# Reworking an antibody Fv against a polyketide synthase

The target sequence, from a polyketide synthase: MPVQLTATEIEQWLVGRVVAYGKIQADDFTVDTPLAELGLDSVYALTLCGDIEDEFQLEVDPTIVWDHPTIRELAEGILQRAEE

The starting Fv, heavy and light variable domains: VH: QVQLVQSGAEVKKPGASVKVSCKASGYTFTRYFMHWVRQAPGQGLEWMGYIKLSSGKTKYHQNFKDRVTMTRDTSISTAYMELSRLRSDDTAVYYCARNHGGINYIPSLYYWGQGTTVTVSS VL: DIVMSQSPSSLSASVGDRVTITCKSSQSLLYSGLPYRNLAWYQQKPGKSPKLLIYWTSNRESGVPDRFSGSGSGTDFTLTISSLQPEDFATYYCQQQRGGYTFGQGTKLEIK

Backbone model:
């Protein structure tokens, strides 16, 4: 069976992106913390969407961030989009 | 199945431009990116950039940024790479390539066109 | 941009030999979340398009024999062919996928 990308791997990548943006440290949130509480305004949401596209070679609608408002939910949304 | 079929060989003079096409079939064209890679005779592979086929946004390697334009026509599932101000050292085979994608979500370049030979000579 | 340096640039070997090709990146390919997913290996035979062998540093593509293996992390990566076969004489390229998609300069593997 080919190795598959997992929601947990995407979560860990997303945590790294949030920390890299410099608004919050990894110990200060969980994958269930609302993205709005992580300091992700609309500019950083667009930046995150661009990073998702470049990392996964997958175009996503920016609404994915609003439709999946936690790291856990966003990771599941990315995985679902990749399978479509 | 997935196929990438490129336009035919080109002979150009220095200073001209060349536009290579890459027609895709067997998958949803706009779901993926298209990469362009070239290879001069006897030399290695050189990544030129990619285009996001839905949005048309591009990322170019710095060495080509001022001379390359990547575009697409989604209505005919075709990507294009245009290289301007050609020099003799642009003589190469030009490939389009698509990431693996799908259930494994692999960014590596699994699907390749057959290559288009571009010869730049005076 | 991340520069990839392969060694050796060419290599002569016999059928049955164990062959190791190395690739070194100018920057760490470790990236938050998915550090192993940034390196691939390709095989190319004369007159043919490249063929993906190894993705995610060490995962063989479907149909690739298990004599091919990849390993490494950070800046240092290897491709090993454990028992060389006649069909393995080709040029091999690594490619980083962390930022841009740059290739190593290639390693030409020739029959002795």

Numbering runs sequentially along each chain, not by an antibody scheme, and residues marked heavy or light belong to the binder. Every structure and every effect on binding described here comes from computation, with no experiment behind it.

The site centres on an acidic stretch of the target, Glu53 to Glu59, where a helix runs out into a loop. Target Phe56 and Leu58 join Leu5 and Ala82 in a hydrophobic patch, and another helix presents Glu9, Trp13 and Arg17. At the start, heavy CDR2 faces the acidic stretch, heavy Phe33 lies across it, heavy CDR3 covers the patch, and light CDR1 reaches the Trp13 helix.

## Round 1: asparagine in place of light Pro35, arginine in place of light Tyr36

The modelled interaction gets stronger, and this pair becomes the running best. Light Tyr36 offers target Glu9 a hydrogen bond, whereas arginine forms a salt bridge, probably a better match for the carboxylate. Light position 35 has no steady contact either way, although removing proline may let the loop settle differently. Light Ser32 also comes to rest against target Trp13, and light Trp56 against target Leu5.

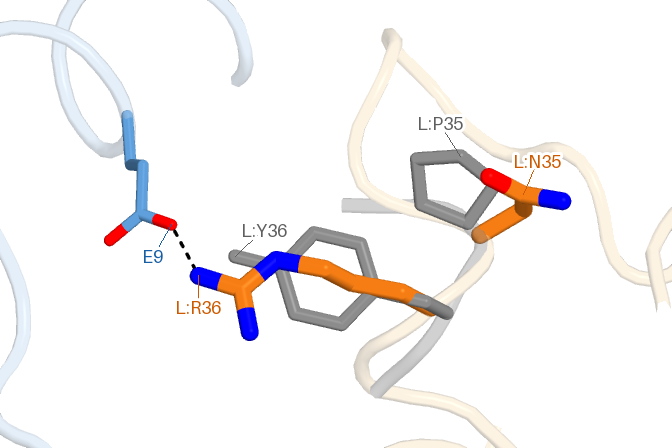
Light Arg36 and Asn35 with target Glu9, showing old side chains in gray, new ones in orange and the target in blue. Here and below, any dashes link polar atoms that lie close in one sampled model; a bond that most other predictions lack is treated as absent in the text.

## Round 2: leucine in place of heavy Phe33, tryptophan in place of light Tyr31

Here the modelled interaction is far weaker, so neither change is kept. In the running best, heavy Phe33 lies against target Glu53, Gln57, Leu58 and Glu59, while light Tyr31 meets target Trp13 and Arg17. The variant cannot be placed reliably, leaving no new contacts to interpret.

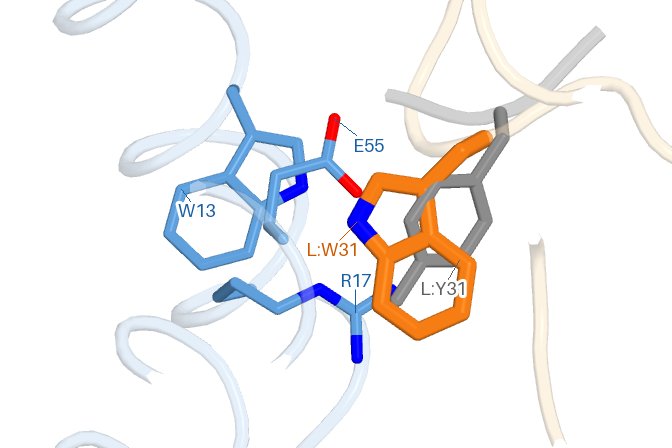
Tryptophan in place of light Tyr31, with target Trp13, Arg17 and Glu55.

## Round 3: lysine in place of heavy Ser54, asparagine in place of heavy Ile103

This pair strengthens the modelled interaction and is carried forward. The contacts do not explain why: heavy position 54 keeps its backbone hydrogen bond to target Glu59, and heavy position 103 only grazes the target before and after. Extra positive charge near an acidic surface may help.

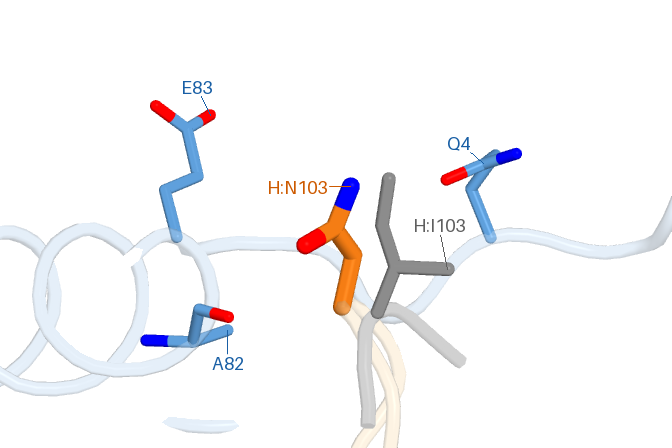
Asparagine in place of heavy Ile103, with target Gln4, Ala82 and Glu83.

## Round 4: arginine in place of heavy Lys57, glutamine in place of heavy Tyr105

The modelled interaction grows stronger, and both changes join the running best. Heavy Lys57 has no steady partner, but arginine forms salt bridges with target Glu53 and Glu59. Heavy Gln105 stays against target Leu58 and Ala82 while giving up tyrosine's hydrogen bonds and its contact with target Phe56 and Ile78. The new charge pairing plausibly outweighs that loss, though the effects are not separated.

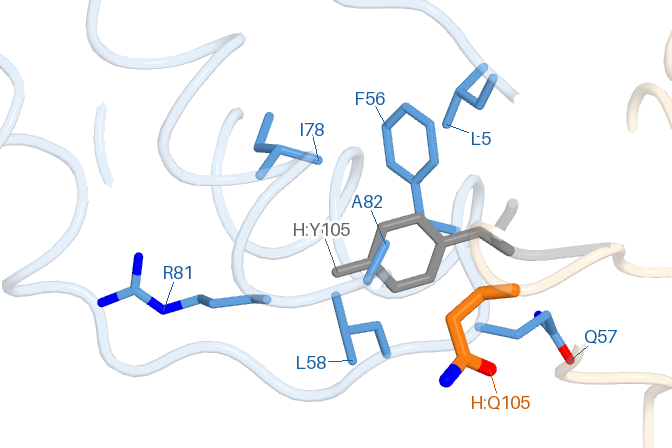
Glutamine in place of heavy Tyr105, with target Phe56, Leu58, Ile78 and Ala82.

## Round 5: aspartate in place of heavy Leu53, asparagine in place of light Tyr31

A much weaker modelled interaction leaves the running best as it is. Where heavy Leu53 bonds through its backbone to target Glu59, aspartate sets one negative charge beside another. Repulsion may unsettle the loop, since the salt bridges from heavy Lys52 to target Asp54 and from heavy Arg57 to target Glu53 disappear. Light Asn31 trades aromatic contact with target Trp13 and Glu55 for hydrogen bonds, which could also matter.

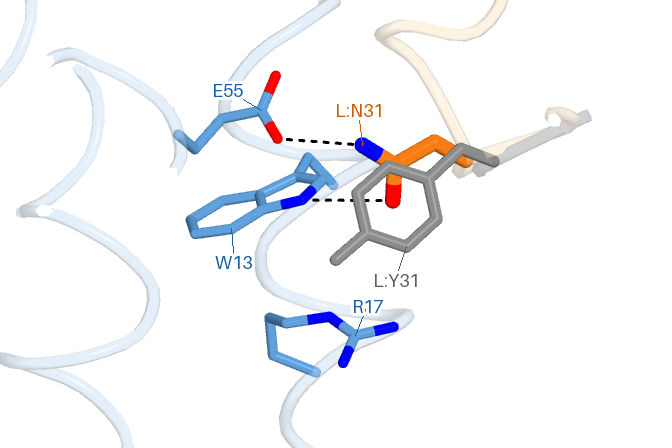
Asparagine in place of light Tyr31, with target Trp13, Arg17 and Glu55.

## Round 6: arginine in place of heavy Gly102, leucine in place of heavy Gln105

Together these make the modelled interaction stronger, giving a new running best. Heavy Gly102 merely brushes target Ala82. Arginine lies along target Leu58 and Ala82 and hydrogen bonds to the backbone of target Arg81, Ala82 and Glu84. The end of a helix exposes carbonyl oxygens, which should suit a positively charged donor. Heavy Leu105, meanwhile, puts a nonpolar side chain against target Leu5, Phe56 and Ala82.

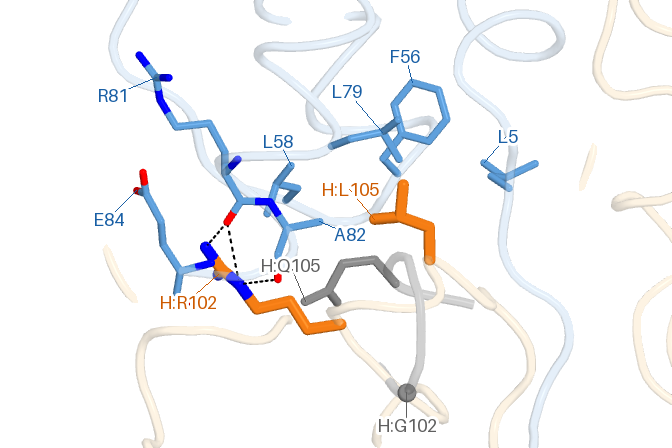
Heavy Leu105 and Arg102 replacing glutamine and glycine, with target Leu5, Phe56, Leu58, Arg81, Ala82 and Glu84.

## Round 7: arginine in place of heavy Tyr50, valine in place of light Leu34

The modelled interaction weakens sharply, and the pair is dropped. In the running best, heavy Tyr50 hydrogen bonds to target Asp54, and light Leu34 nestles among target Leu5, Glu9, Trp13, Glu55 and Phe56. Valine may be too short for that space, or arginine may fit poorly, but the variant yields no trustworthy complex to check.

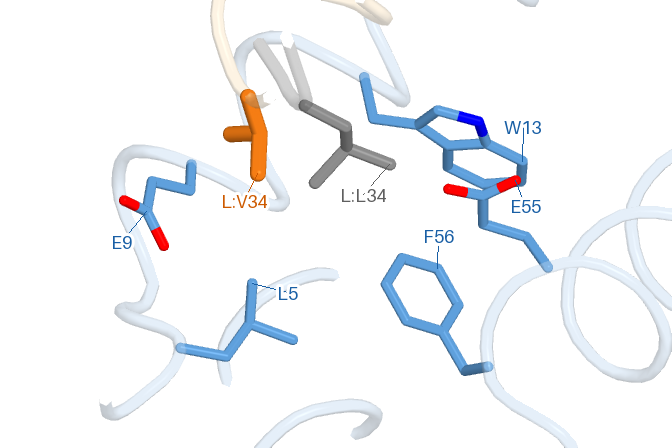
Valine in place of light Leu34, with target Leu5, Glu9, Trp13, Glu55 and Phe56.

## Round 8: leucines in place of light Arg36 and light Arg37

The result is a far weaker modelled interaction, so the arginines stay. Light Arg36 pairs with target Glu9 and light Arg37 with target Glu55, and both also hydrogen bond to target backbone. Leucine side chains can do neither job. That is a likely cause, although the variant's position on the target is uncertain.

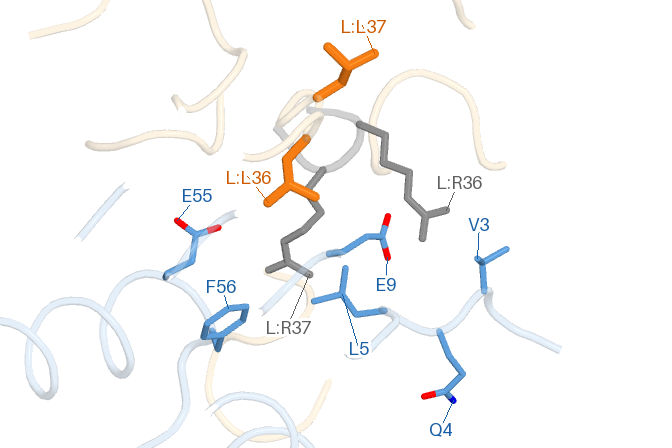
Light Leu36 and Leu37, laid onto the earlier design's pose, with target Gln4, Leu5, Glu9 and Glu55.

## Round 9: arginine in place of heavy Ser55, leucine in place of heavy Arg102

These changes greatly weaken the modelled interaction and are discarded. Heavy Ser55 hydrogen bonds to target Glu59. Arginine there forms salt bridges with target Glu53 and Glu59, but heavy Arg57 loses those same partners, suggesting little net gain. Heavy Leu102 makes no lasting contact, so the hold on the target's C-terminal backbone goes too.

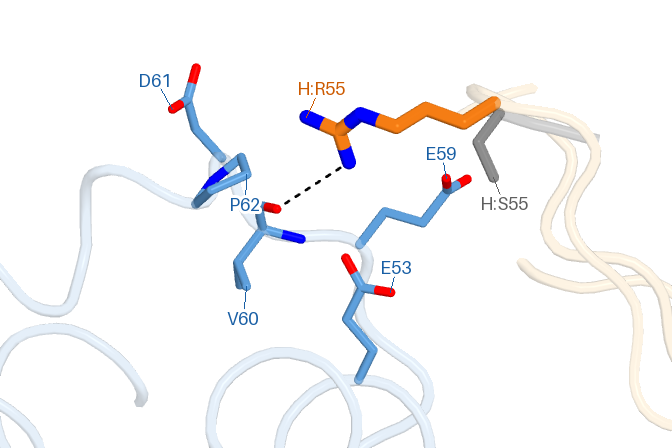
Arginine in place of heavy Ser55, with target Glu53, Glu59 and Val60.

## Round 10: tyrosine in place of heavy Leu105, histidine in place of light Arg37

The modelled interaction gets much weaker, and the running best stands. Heavy Tyr105 keeps leucine's partners and adds target Leu79. Light His37, shorter than arginine and mostly neutral, loses target Glu55 and Leu5, and light Tyr31 parts from target Trp13. The contacts point toward the light chain change, without clearing the tyrosine.

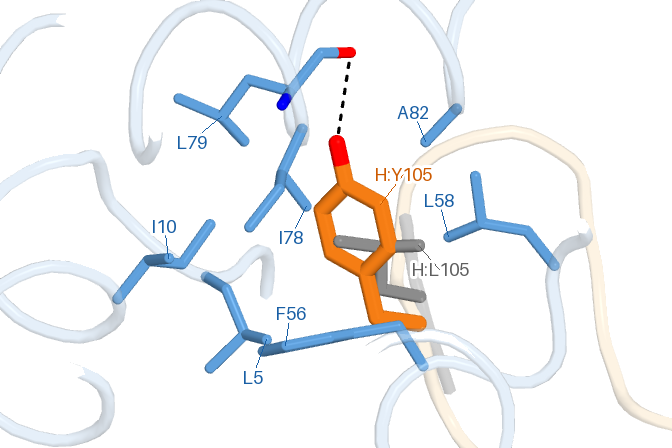
Tyrosine in place of heavy Leu105, with target Leu5, Phe56, Leu79 and Ala82.

## Round 11: phenylalanine in place of heavy Leu105, aspartate in place of light Ser32

The modelled interaction is essentially unchanged, and neither change is adopted. Phenylalanine extends leucine's coverage to target Ile78 and Leu79, but heavy Arg102 no longer rests on target Leu58 and Ala82. Light Asp32 exchanges hydrogen bonds with the backbone of target Gln12 and Trp13 for a salt bridge to target Arg17. Gains and losses appear to cancel.

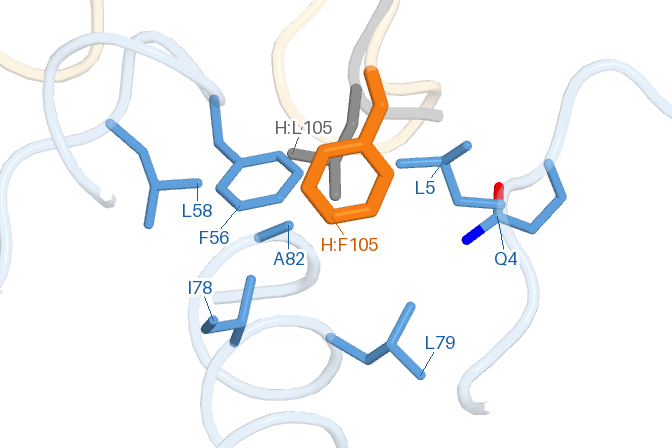
Phenylalanine in place of heavy Leu105, with target Leu5, Phe56, Ile78, Leu79 and Ala82.

## Round 12: glutamate in place of light Tyr31, threonine in place of light Ser32

With this pair the modelled interaction holds about level, so the running best remains. Light Glu31 still touches target Trp13 but loses tyrosine's hydrogen bond and sits near the like charge of target Glu55. Light Thr32 leans on target Gln12 without serine's hydrogen bonds, and light Arg36 loses its salt bridge to target Glu9. The contacts do not explain why this costs so little.

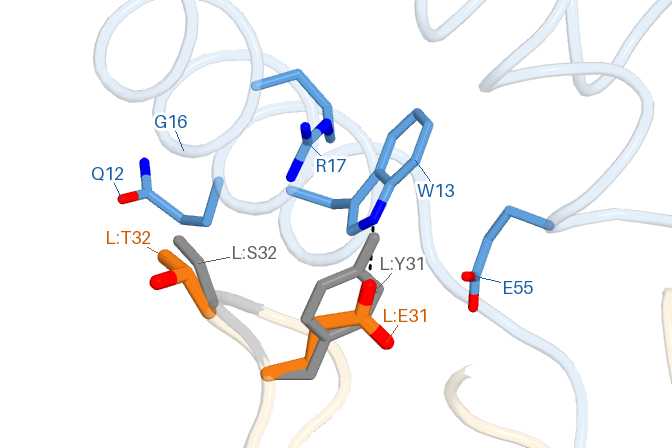
Light Glu31 and Thr32 replacing tyrosine and serine, with target Gln12, Trp13, Arg17 and Glu55.

## Round 13: tyrosine in place of light Arg36, asparagine in place of light Tyr101

The modelled interaction comes out weaker, and both changes are set aside. Light Tyr36 returns to a hydrogen bond with target Glu9, giving up the salt bridge and a bond to the backbone of target Gln4. Light Asn101 loses tyrosine's hydrogen bond to target Gln57, probably for lack of reach. Either change could contribute.

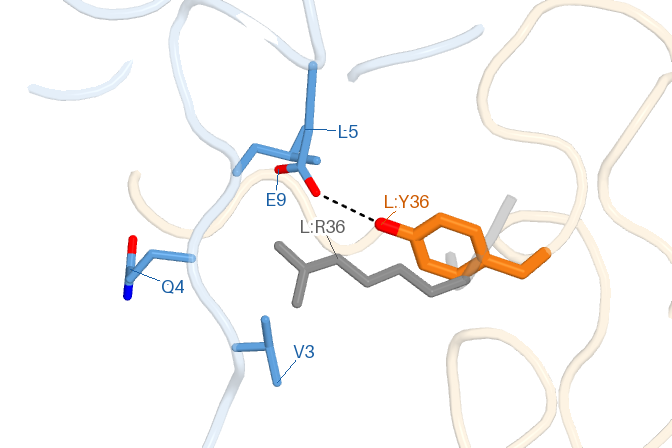
Tyrosine in place of light Arg36, with target Val3, Gln4, Leu5 and Glu9.

## Round 14: histidine in place of heavy Arg102, asparagine in place of light Arg37

A large weakening of the modelled interaction follows, and the pair is not kept. Heavy His102 only skims target Ala82, with none of arginine's bonds to the target backbone. Light Asn37 loses target Glu55 and Leu5. Both replacements seem to lack the necessary length and charge.

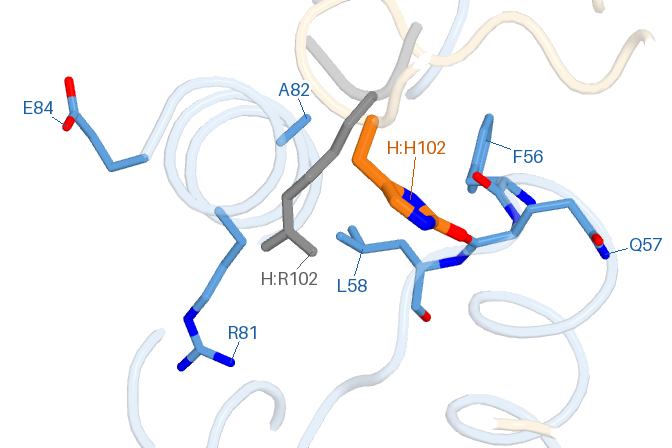
Histidine in place of heavy Arg102, with target Leu58, Arg81, Ala82 and Glu84.

## Round 15: arginine in place of heavy Lys52, asparagine in place of light Arg37

The modelled interaction is far weaker than that of the running best, which stays. Heavy Lys52 bridges target Glu53 and Asp54. Arginine keeps only the Glu53 salt bridge, leaving target Asp54 to heavy Lys59, and heavy Leu53 and Lys54 lose their backbone bonds to target Glu59. The bulkier group may shift the loop, but light Asn37 again has no steady partner and could be equally responsible.

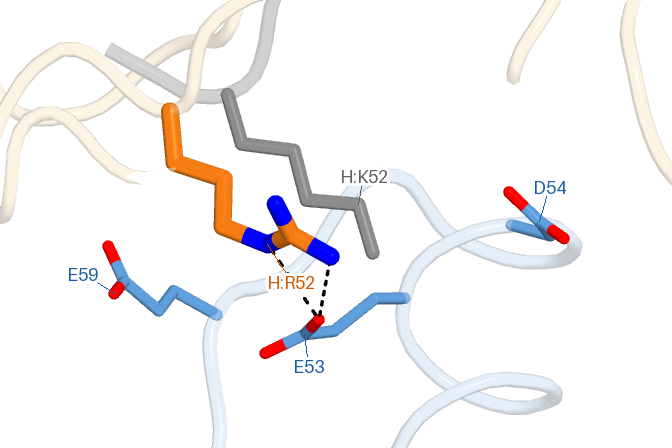
Arginine in place of heavy Lys52, with target Glu53, Asp54 and Glu59.

## Round 16: lysine in place of heavy Phe33, phenylalanine in place of heavy Asn103

This combination makes the modelled interaction much weaker and is dropped. No dependable arrangement of the complex emerges. Heavy Asn103 is peripheral in the running best, whereas heavy Phe33 covers target Glu53 and Gln57 to Glu59, so losing that ring is the likelier cause, even with acidic partners available to lysine.

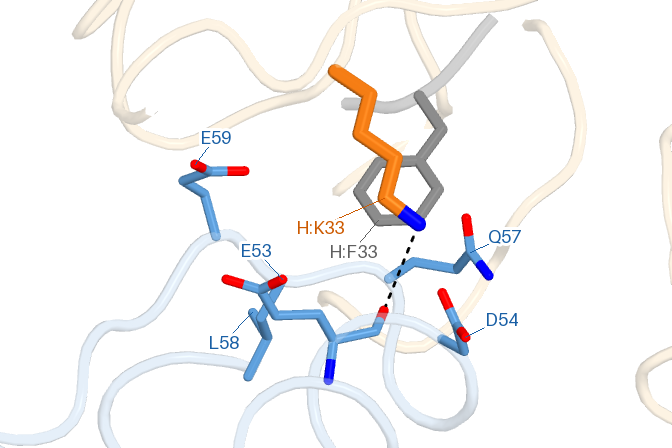
Lysine in place of heavy Phe33, with target Glu53, Asp54, Gln57, Leu58 and Glu59.

## Round 17: methionines in place of heavy Phe33 and heavy Ser55

The modelled interaction becomes far weaker, and neither methionine is retained. The variant's placement is too uncertain to read contacts from. A flexible side chain may substitute poorly for the flat face of heavy Phe33, and heavy Met55 lacks the hydroxyl that serine offers target Glu59.

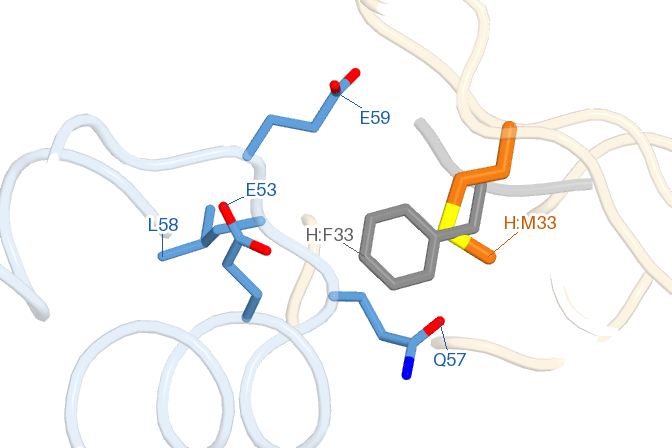
Methionine in place of heavy Phe33, with target Glu53, Gln57, Leu58 and Glu59.

## The resulting design and what the target wants

The overall best is the design from round 6: VH: QVQLVQSGAEVKKPGASVKVSCKASGYTFTRYFMHWVRQAPGQGLEWMGYIKLKSGRTKYHQNFKDRVTMTRDTSISTAYMELSRLRSDDTAVYYCARNHGRNNLIPSLYYWGQGTTVTVSS VL: DIVMSQSPSSLSASVGDRVTITCKSSQSLLYSGLNRRNLAWYQQKPGKSPKLLIYWTSNRESGVPDRFSGSGSGTDFTLTISSLQPEDFATYYCQQQRGGYTFGQGTKLEIK

It differs from the start by heavy Lys54, Arg57, Arg102, Asn103 and Leu105, and light Asn35 and Arg36. Its modelled interaction is far stronger than the starting one, and its interface is predicted with confidence.

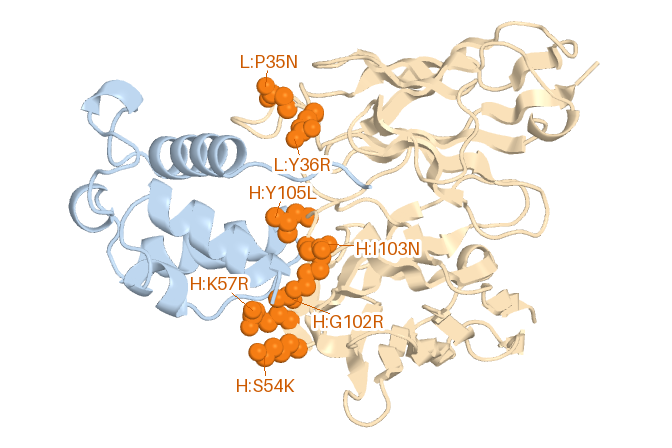
The whole final complex, target in pale blue and binder in pale orange, with side chains that differ from the start as orange spheres.

The predictions favor a nonpolar centre surrounded by long, positively charged side chains, each with a partner of its own. Because the changes come in pairs, the preferences at single positions are inferences.

At the centre, they favor an aromatic ring at heavy 33 over target Gln57 to Glu59, and leucine at light 34 between target Trp13 and Phe56. Heavy 105 looks more adaptable, with leucine or phenylalanine covering the hydrophobic patch. Around these, they favor lysine at heavy 52 and arginine at heavy 57 for target Glu53, Asp54 and Glu59, arginine at light 37 for target Glu55, and arginine at heavy 102 for the target's C-terminal backbone. Arginine at light 36 suits target Glu9, though that salt bridge can lapse at little predicted cost. The hydrogen bonds from heavy Tyr50, heavy Ser55 and light Tyr101 appear worth keeping, while light 31 and 32 tolerate some variation.

The predictions argue against an acid at heavy 53, an extra arginine competing for carboxylates already paired, and shorter, neutral replacements for heavy Arg102. Above all, every variant that gives up heavy Phe33 or light Arg37 is predicted to bind far more weakly.